The site on the antirepressor protein C-terminal domain-containing protein posed a mixed chemical problem. Its strands and loops presented arginine and lysine, with charged tips on greasy stems, alongside tyrosine, proline and acidic residues, so a binder faced both polar and nonpolar demands.

Target sequence: MTTMARILQRPELPAHLTELAGDYPVSEAARLLSLDPAINIGRDQLFEAMADEDWITRGRDQRWHAYPESVTLGYLALRPGGEYETPYGVTKERPQIIHLTAAGIGEMHYRLGGSQQLALT

Starting minibinder, 69 residues: MSRRERALAIYKELDKLYDELGGNASWEMYNVLEDLWDVILKGKPYSLKIIDGMKKHFLELYEKAKASQ

Modelled complex:
């Protein structure tokens, strides 16, 4: 019964996470994860958790950067940072903004030891 | 002094100040280092006025960061 054992070893996601779609800012993802009473995580703690899982790394520019694999695997999405003009007249684009996808939130829930949603009796 | 030579001299000075600040440095300060590096390595044709403005802006941010340490 190897297939049944594998199924039973991975808890089901709570309903509020199984209905997610698209991608979310890290602060919103932290809020959604923390709806599970087993998880108490803020925005900065979620960045650190993602770094611990090797999804992101800290750059010399004092910002978080996603590893390309995290985007390819579908856990993270990158949103445009927008343009700005420096006081010295150079137009630049702000760094891309890291979002967690629905799949990334679900995976982080599992990695953080989130509560099992009982879908069957 | 050529644009590249001026940008390089400025970069060396500002890069040292950036490292001095460590975690108190800002993304906007790093952005100045990147713009200087674009002149140095990519030959971006920014005027000397713009290059000197890069230094001025960085030093204003640096003094602000020092004041908050």
């Amino acid at each position: 019964m190897t297939t049944m054992a594998r199924i039973l070893q991975r808890p089901e996601l709570p309903a509020h996470l199984t209905e997610l779609a698209g991608d979310y800012p890290v602060s919103e993802a932290a809020r959604l994860l923390s709806l599970d009473p087993a998880i108490n995580i803020g925005r900065d703690q979620l960045f650190e958790a993602m770094a611990d899982e090797d999804w992101i790394t800290r750059g010399r520019d004092q910002r978080w950067h996603a590893y390309p694999e995290s985007v390819t695997l579908g856990y993270l999405a990158l949103r445009p940072g927008g343009e700005y003009e420096t006081p010295y007249g150079v137009t630049k684009e702000r760094p891309q903004i890291i979002h967690l996808t629905a799949a990334g939130i679900g995976e982080m829930h599992y990695r953080l030891g989130g509560s099992q949603q009982l879908a069957l009796t | 002094m050529s644009r590249r030579e001026r940008a390089l001299a400025i970069y060396k000075e500002l890069d040292k100040l950036y490292d001095e600040l460590g975690g108190n440095a800002s993304w906007e300060m790093y952005n100045v280092l990147e713009d200087l590096w674009d002149v140095i390595l990519k030959g971006k044709p920014y005027s000397l006025k713009i290059i000197d403005g890069m230094k001025k802006h960085f030093l204003e941010l640096y003094e602000k960061a020092k004041a908050s340490q």

Binder helix 1 initially faced target Arg60, helix 2 lay against residues including Tyr84 and Lys92, and helix 3 met Pro87 and Tyr88. Throughout, named residues numbered 60 or higher are the target's, and lower ones the binder's. All structures and binding effects were computed, and are presumably reasonable estimates rather than measurements. Each mutant was made from and compared with the best design so far, called the reference.

## Mutant 1

Y30H/D35E/H57M replaced Tyr30, which rested on target Arg60 and Asp61; Asp35, which bonded to Tyr88 and Lys92; and His57, which lay against Pro87 and Tyr88. Against the target, these edits made for a much worse predicted binder. No reliable binding geometry emerged, so the loss could not be traced to one edit.

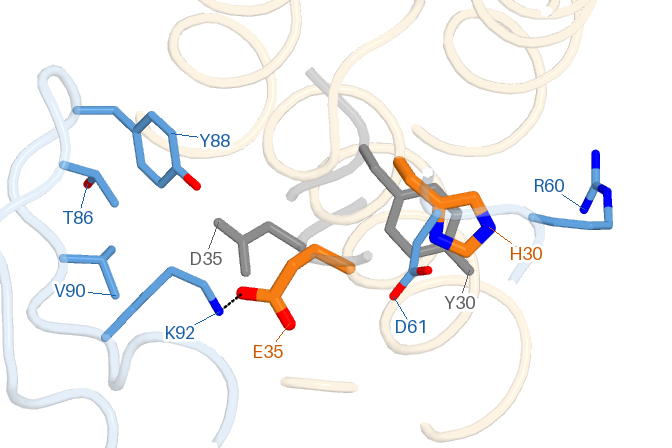
D35E and Y30H with target Arg60, Asp61, Tyr88 and Lys92; old side chains are gray, new ones orange and target residues blue. Dashes in these pictures mark polar contacts in a single prediction; only those that persist from model to model count as bonds in the text.

## Mutant 2

D15Y/D35Y/I50L exchanged the aspartates paired with target Arg60 and Lys92, along with Ile50, which grazed Tyr88 and Val90. Once these edits were made, the modelled interaction was severely undermined. The binder's placement became uncertain, plausibly because tyrosine could not supply the lost negative charges.

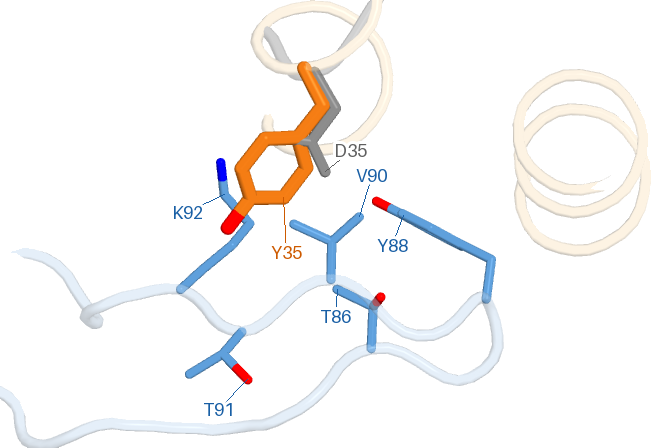
D35Y, laid onto the reference pose, with target Tyr88, Val90 and Lys92.

## Mutant 3

Y18Q/D19E altered Tyr18, which lay against target Arg60 and hydrogen-bonded to its backbone and to Gln62, and Asp19, which formed a salt bridge with Arg60. Versus the reference, this mutant was predicted to bind far more weakly. Its contacts were unresolved. Since glutamate retained the charge, the lost ring was a likely cause, though not an isolated one.

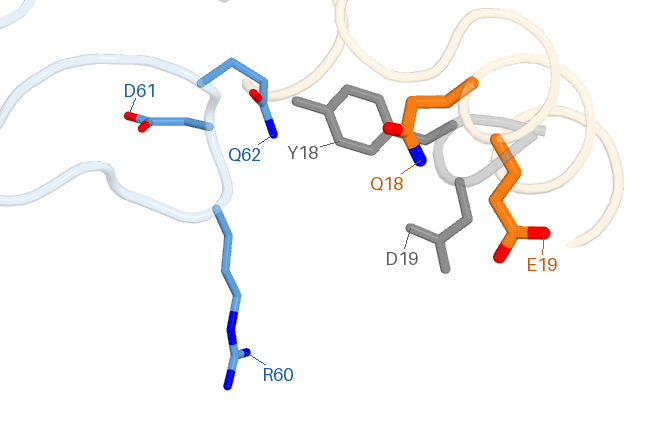
Y18Q and D19E with target Arg60, Asp61 and Gln62.

## Mutant 4

D19Q/M54W neutralized a partner of target Arg60 and enlarged Met54, which touched Tyr88. The mutant's computed engagement with the target faded sharply. The complex had no dependable arrangement; lost charge pairing or crowding at Tyr88 could have been responsible.

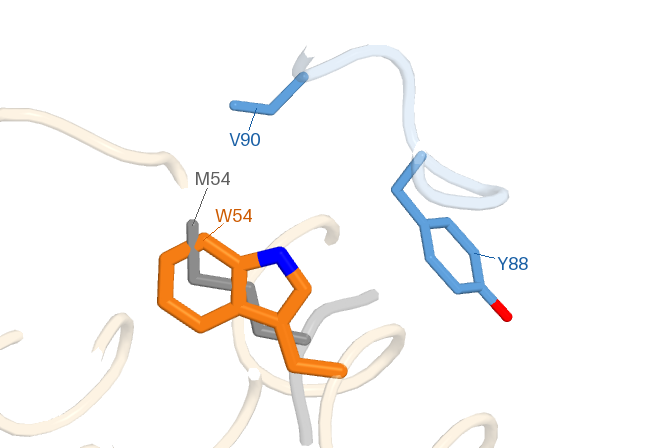
M54W with target Tyr88 and Val90.

## Mutant 5

N31D/I50T changed Asn31 in helix 2, hydrogen-bonded to target Tyr84 and Lys92, and Ile50 in helix 3, at the fringe of Tyr88 and Val90. The pair made for a better predicted binder, which became the reference. Asp31 kept the Tyr84 bond and gained a salt bridge to Arg63, while Thr50 settled against Tyr88. An acid probably suited these basic surroundings, although either edit could have contributed.

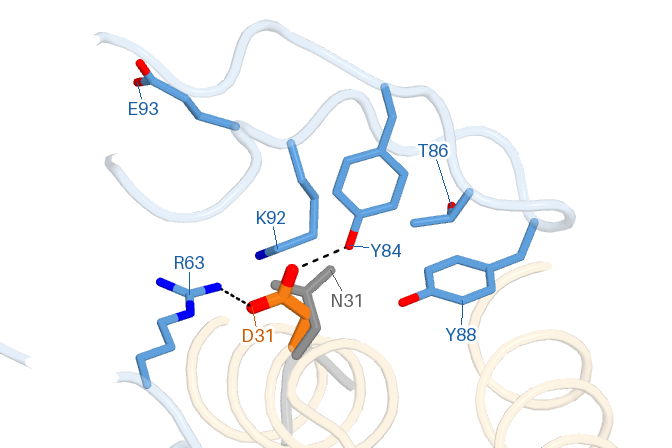
N31D with target Arg63, Tyr84 and Lys92.

## Mutant 6

D31A/V32L/L33V replaced consecutive helix 2 residues: Asp31, bonded to target Arg63 and Tyr84; Val32, against Tyr88; and Leu33, which scarcely reached Arg60. With these edits made, the predicted interaction was greatly weakened. No trustworthy pose remained. Lost polar bonds or extra bulk beside Tyr88 may have mattered.

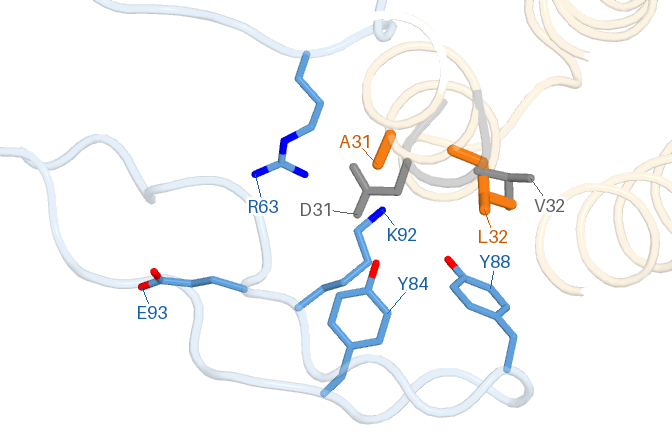
D31A and V32L with target Arg63, Tyr84 and Tyr88.

## Mutant 7

Y18L/W27Y/D38E changed Tyr18, the partner of target Arg60 and Gln62; Trp27, which covered Tyr84, Arg94 and Pro95; and Asp38, which lacked a lasting contact. Compared with the reference, modelled binding was far weaker. The binder could not be placed with confidence, perhaps because both aromatic contacts had been cut back.

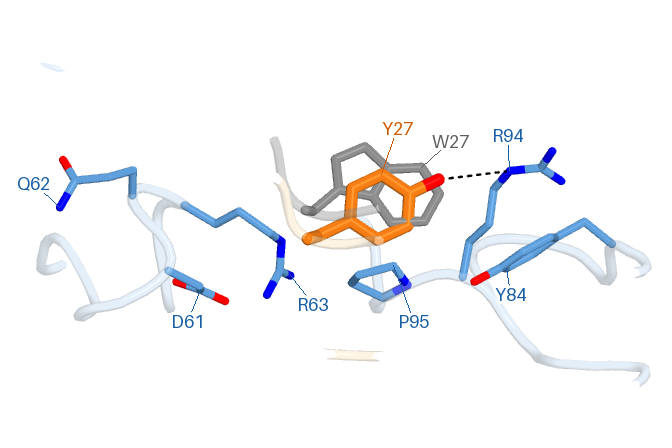
W27Y with target Tyr84, Arg94 and Pro95.

## Mutant 8

D31Y/E34V removed helix 2 acids that formed salt bridges with target Arg63 and Lys92, respectively. Predicted engagement remained about steady, and the reference was kept. Tyr31 leaned on Asp61 and Lys92, Val34 only brushed Lys92, and binder Tyr18 and Ala25 lost contacts with Gln62. The new ring's packing may have offset these losses.

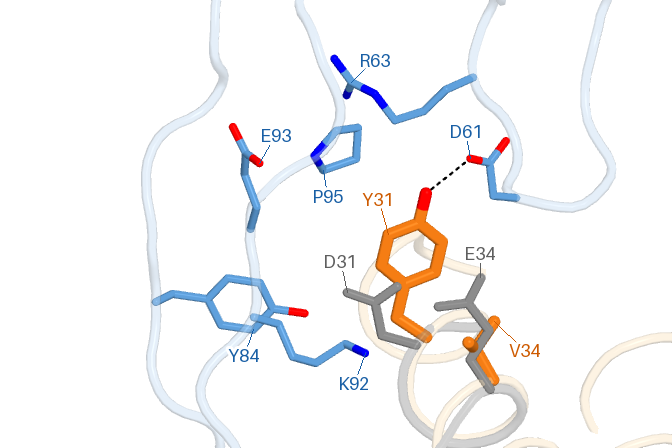
D31Y and E34V with target Asp61, Arg63 and Lys92.

## Mutant 9

A25H/Y30N enlarged loop residue Ala25, beside target Gln62, and shortened Tyr30, against Arg60 and Asp61. This made for a much worse binder in the prediction. His25 touched Arg60 and bonded to its backbone, but Asn30 hardly reached Asp61. Hydrogen bonds from Tyr18 and Gly22 to Gln62 disappeared, as did Asp31's bridge to Arg63. The histidine apparently could not compensate.

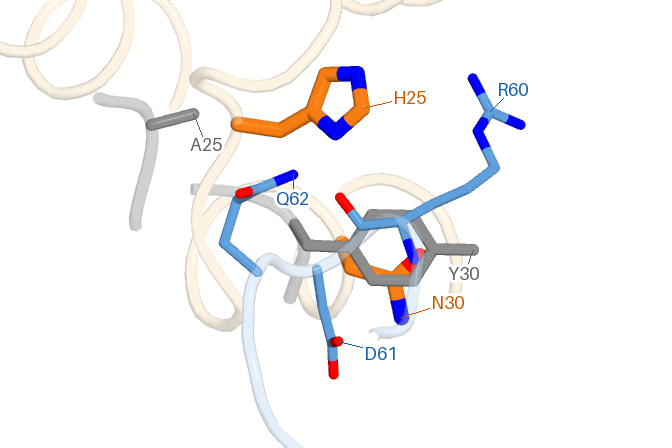
A25H and Y30N with target Arg60, Asp61 and Gln62.

## Mutant 10

V32S/H57W changed Val32 and His57, which both touched target Tyr88, the latter also meeting Pro87. Once these edits were made, the computed interaction was strengthened, and both were carried forward. Ser32 made a backbone-mediated hydrogen bond with Tyr88, and Trp57 retained the histidine's partners. Asp31 lost its Arg63 bridge but gained packing with Tyr84 and a backbone-mediated bond with Tyr88. A closer fit around these tyrosines may have outweighed that loss and others at Gln62 and Pro95.

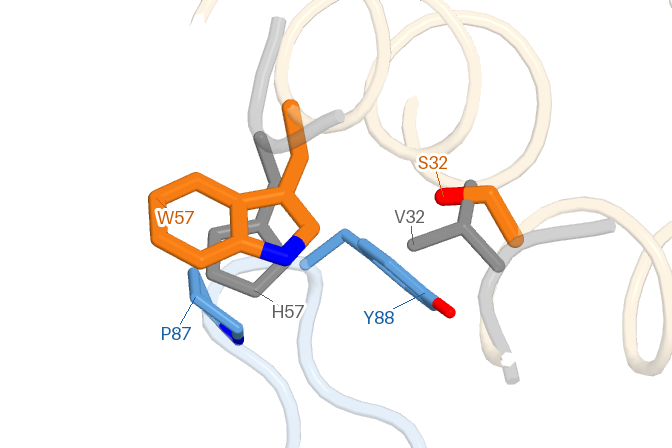
H57W and V32S with target Pro87 and Tyr88.

## Mutant 11

K12E/D19K/D31E reversed the charges of Lys12, which had no stable partner, and Asp19, paired with target Arg60. It also lengthened Asp31, which touched Tyr84, Tyr88 and Lys92. Versus the reference, the mutant was expected to bind far more weakly. Glu12 stayed unengaged and Glu31 bridged Arg63 and Lys92, but Lys19 sat close to Arg60, making repulsion a likely contributor.

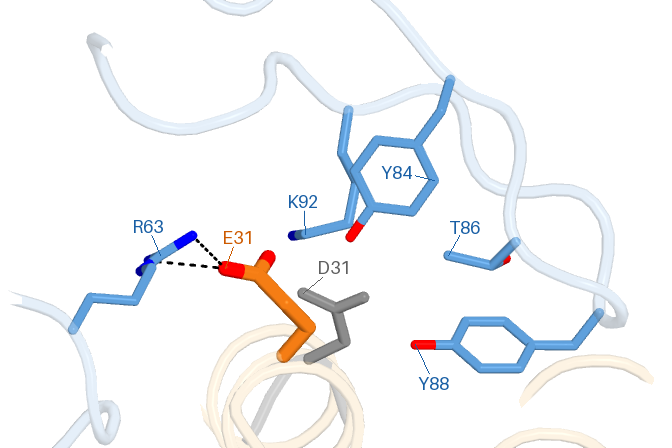
D31E with target Arg63, Tyr84 and Lys92.

## Mutant 12

D15R/D31E/M54I replaced Asp15, the other acid paired with target Arg60; Asp31, beside Tyr84, Tyr88 and Lys92; and Met54, against Tyr88. Modelled engagement fell steeply. Glu31 paired with Lys92 and Ile54 still touched Tyr88, but Arg15 brought positive charge near Arg60, which lost its Asp19 bridge and Tyr18 packing. Repulsion probably unsettled helix 1.

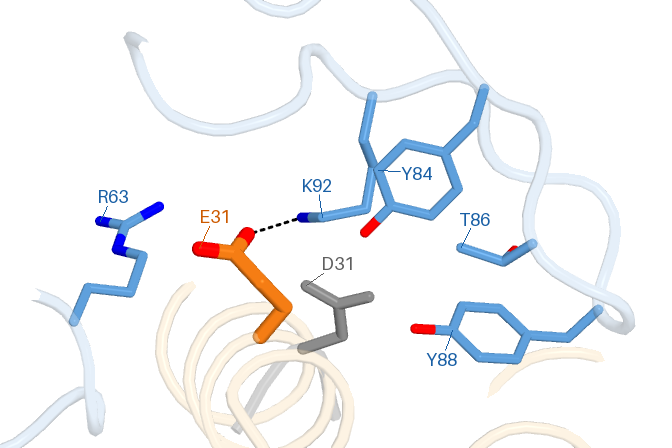
D31E with target Tyr84, Tyr88 and Lys92.

## Mutant 13

Y18L/D31E combined the same lengthening of Asp31 with removal of the tyrosine that held target Arg60 and Gln62. These edits made for a far worse predicted binder. Glu31 again paired with Lys92, but Leu18 found no lasting contact and Asp15 lost Arg60. Leucine presumably could not replace the ring and its hydroxyl. Because D31E had each time accompanied an edit at Arg60, its own effect remained unclear.

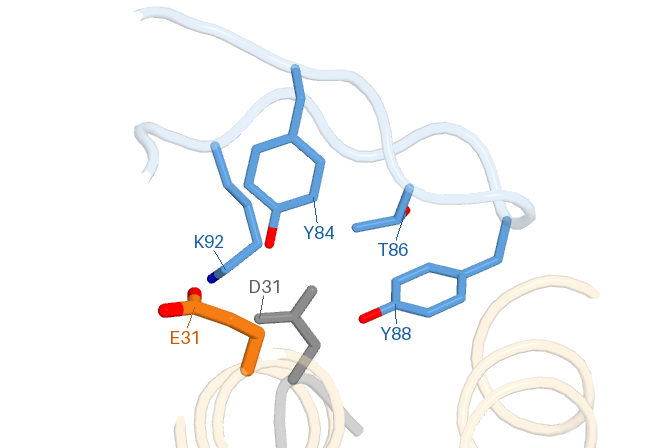
D31E with target Tyr84, Thr86, Tyr88 and Lys92.

## Mutant 14

Y30F/D31S/W57H took the hydroxyl from Tyr30, against target Arg60 and Asp61; shrank Asp31, beside Tyr84, Tyr88 and Lys92; and restored histidine next to Pro87 and Tyr88. With these edits made, the predicted interaction was strengthened, and the mutant became the reference. Phe30 kept the same partners, Ser31 made a backbone-mediated bond with Lys92, and His57 added a hydrogen bond to Tyr84. Trp27 gained contact with Asp61, Lys92 and Arg94, though Ser32 lost its backbone-mediated bond. The smaller residue 31 may have let Trp27 settle in, but no edit was tested alone.

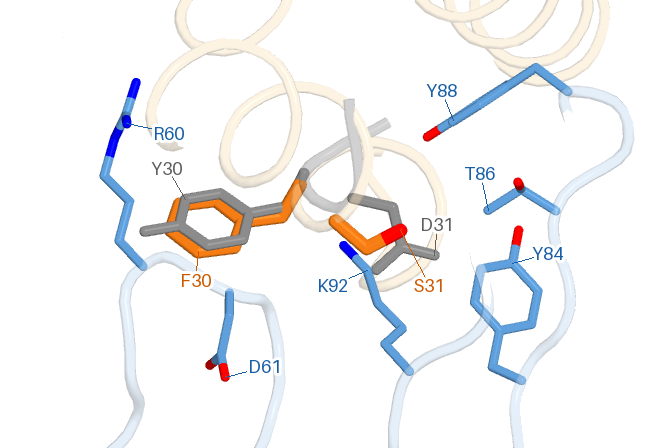
D31S and Y30F with target Arg60, Asp61, Tyr84 and Lys92.

## Mutant 15

W27E/G53Y/M54W replaced Trp27, nestled among target Asp61, Arg63, Tyr84, Lys92, Arg94 and Pro95, and enlarged Gly53 and Met54, which respectively grazed and rested on Tyr88. Computed engagement faded drastically. No credible pose was obtained. A carboxylate probably could not substitute for the broad indole, and the added rings may have crowded Tyr88.

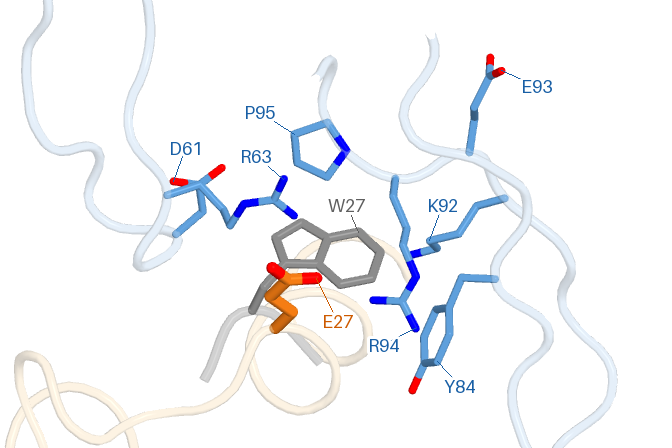
W27E, laid onto the reference pose, with target Arg63, Tyr84, Arg94 and Pro95.

## Mutant 16

Y18L/F30Y/H57Y changed Tyr18, bonded to target Arg60 and Gln62; Phe30, against Arg60 and Asp61; and His57, bonded to Tyr84. Relative to the reference, predicted binding was far weaker. Leu18 was disengaged, Tyr30 retained only Asp61, and Tyr57 touched Pro87 and Tyr88 without the Tyr84 bond. Asp15 and Asp19 both lost Arg60, again suggesting that Tyr18 helped position that arginine.

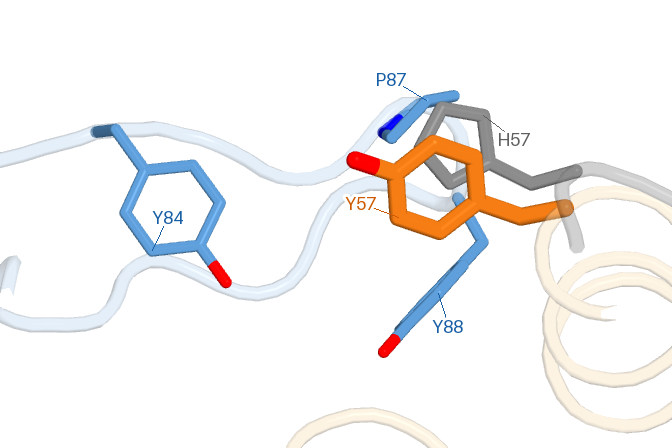
H57Y with target Tyr84, Pro87 and Tyr88.

## Final design

The best design was mutant 14, carrying Y30F/N31S/V32S/I50T relative to the start, and it was predicted to bind far better than the starting design.

Final sequence: MSRRERALAIYKELDKLYDELGGNASWEMFSSLEDLWDVILKGKPYSLKTIDGMKKHFLELYEKAKASQ

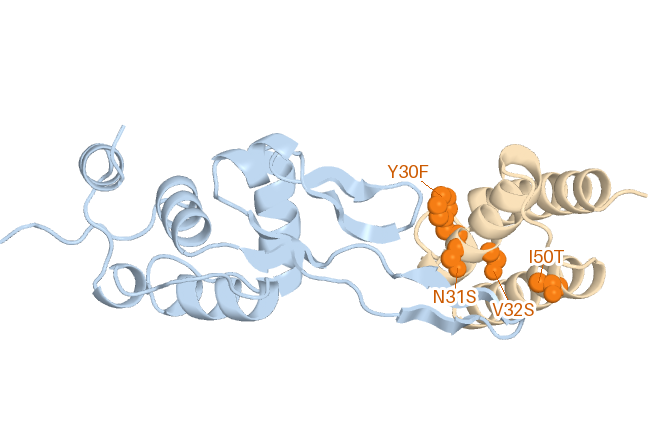
The final complex, with the target pale blue, the binder pale orange and side chains that differ from the start as orange spheres.

The predictions favored a binder that surrounded target Arg60 with acids at positions 15 and 19, a hydrogen-bonding tyrosine at 18, and phenylalanine or tyrosine at 30. They favored tryptophan at 27, spread across Tyr84, Pro95 and nearby basic side chains, and aspartate at 35, linking Tyr88 and Lys92. Small polar residues suited 31, 32 and 50, although 31 accepted varied chemistry. Met54 and either histidine or tryptophan at 57 covered Tyr88.

Disfavored mutants put positive charge beside Arg60, replaced Tyr18, Trp27 or Asp35, placed a smaller polar residue at 30, or put tryptophan at 54. Since all edits came in combinations, these warnings were inferences, best supported where losses recurred, as they did around target Arg60.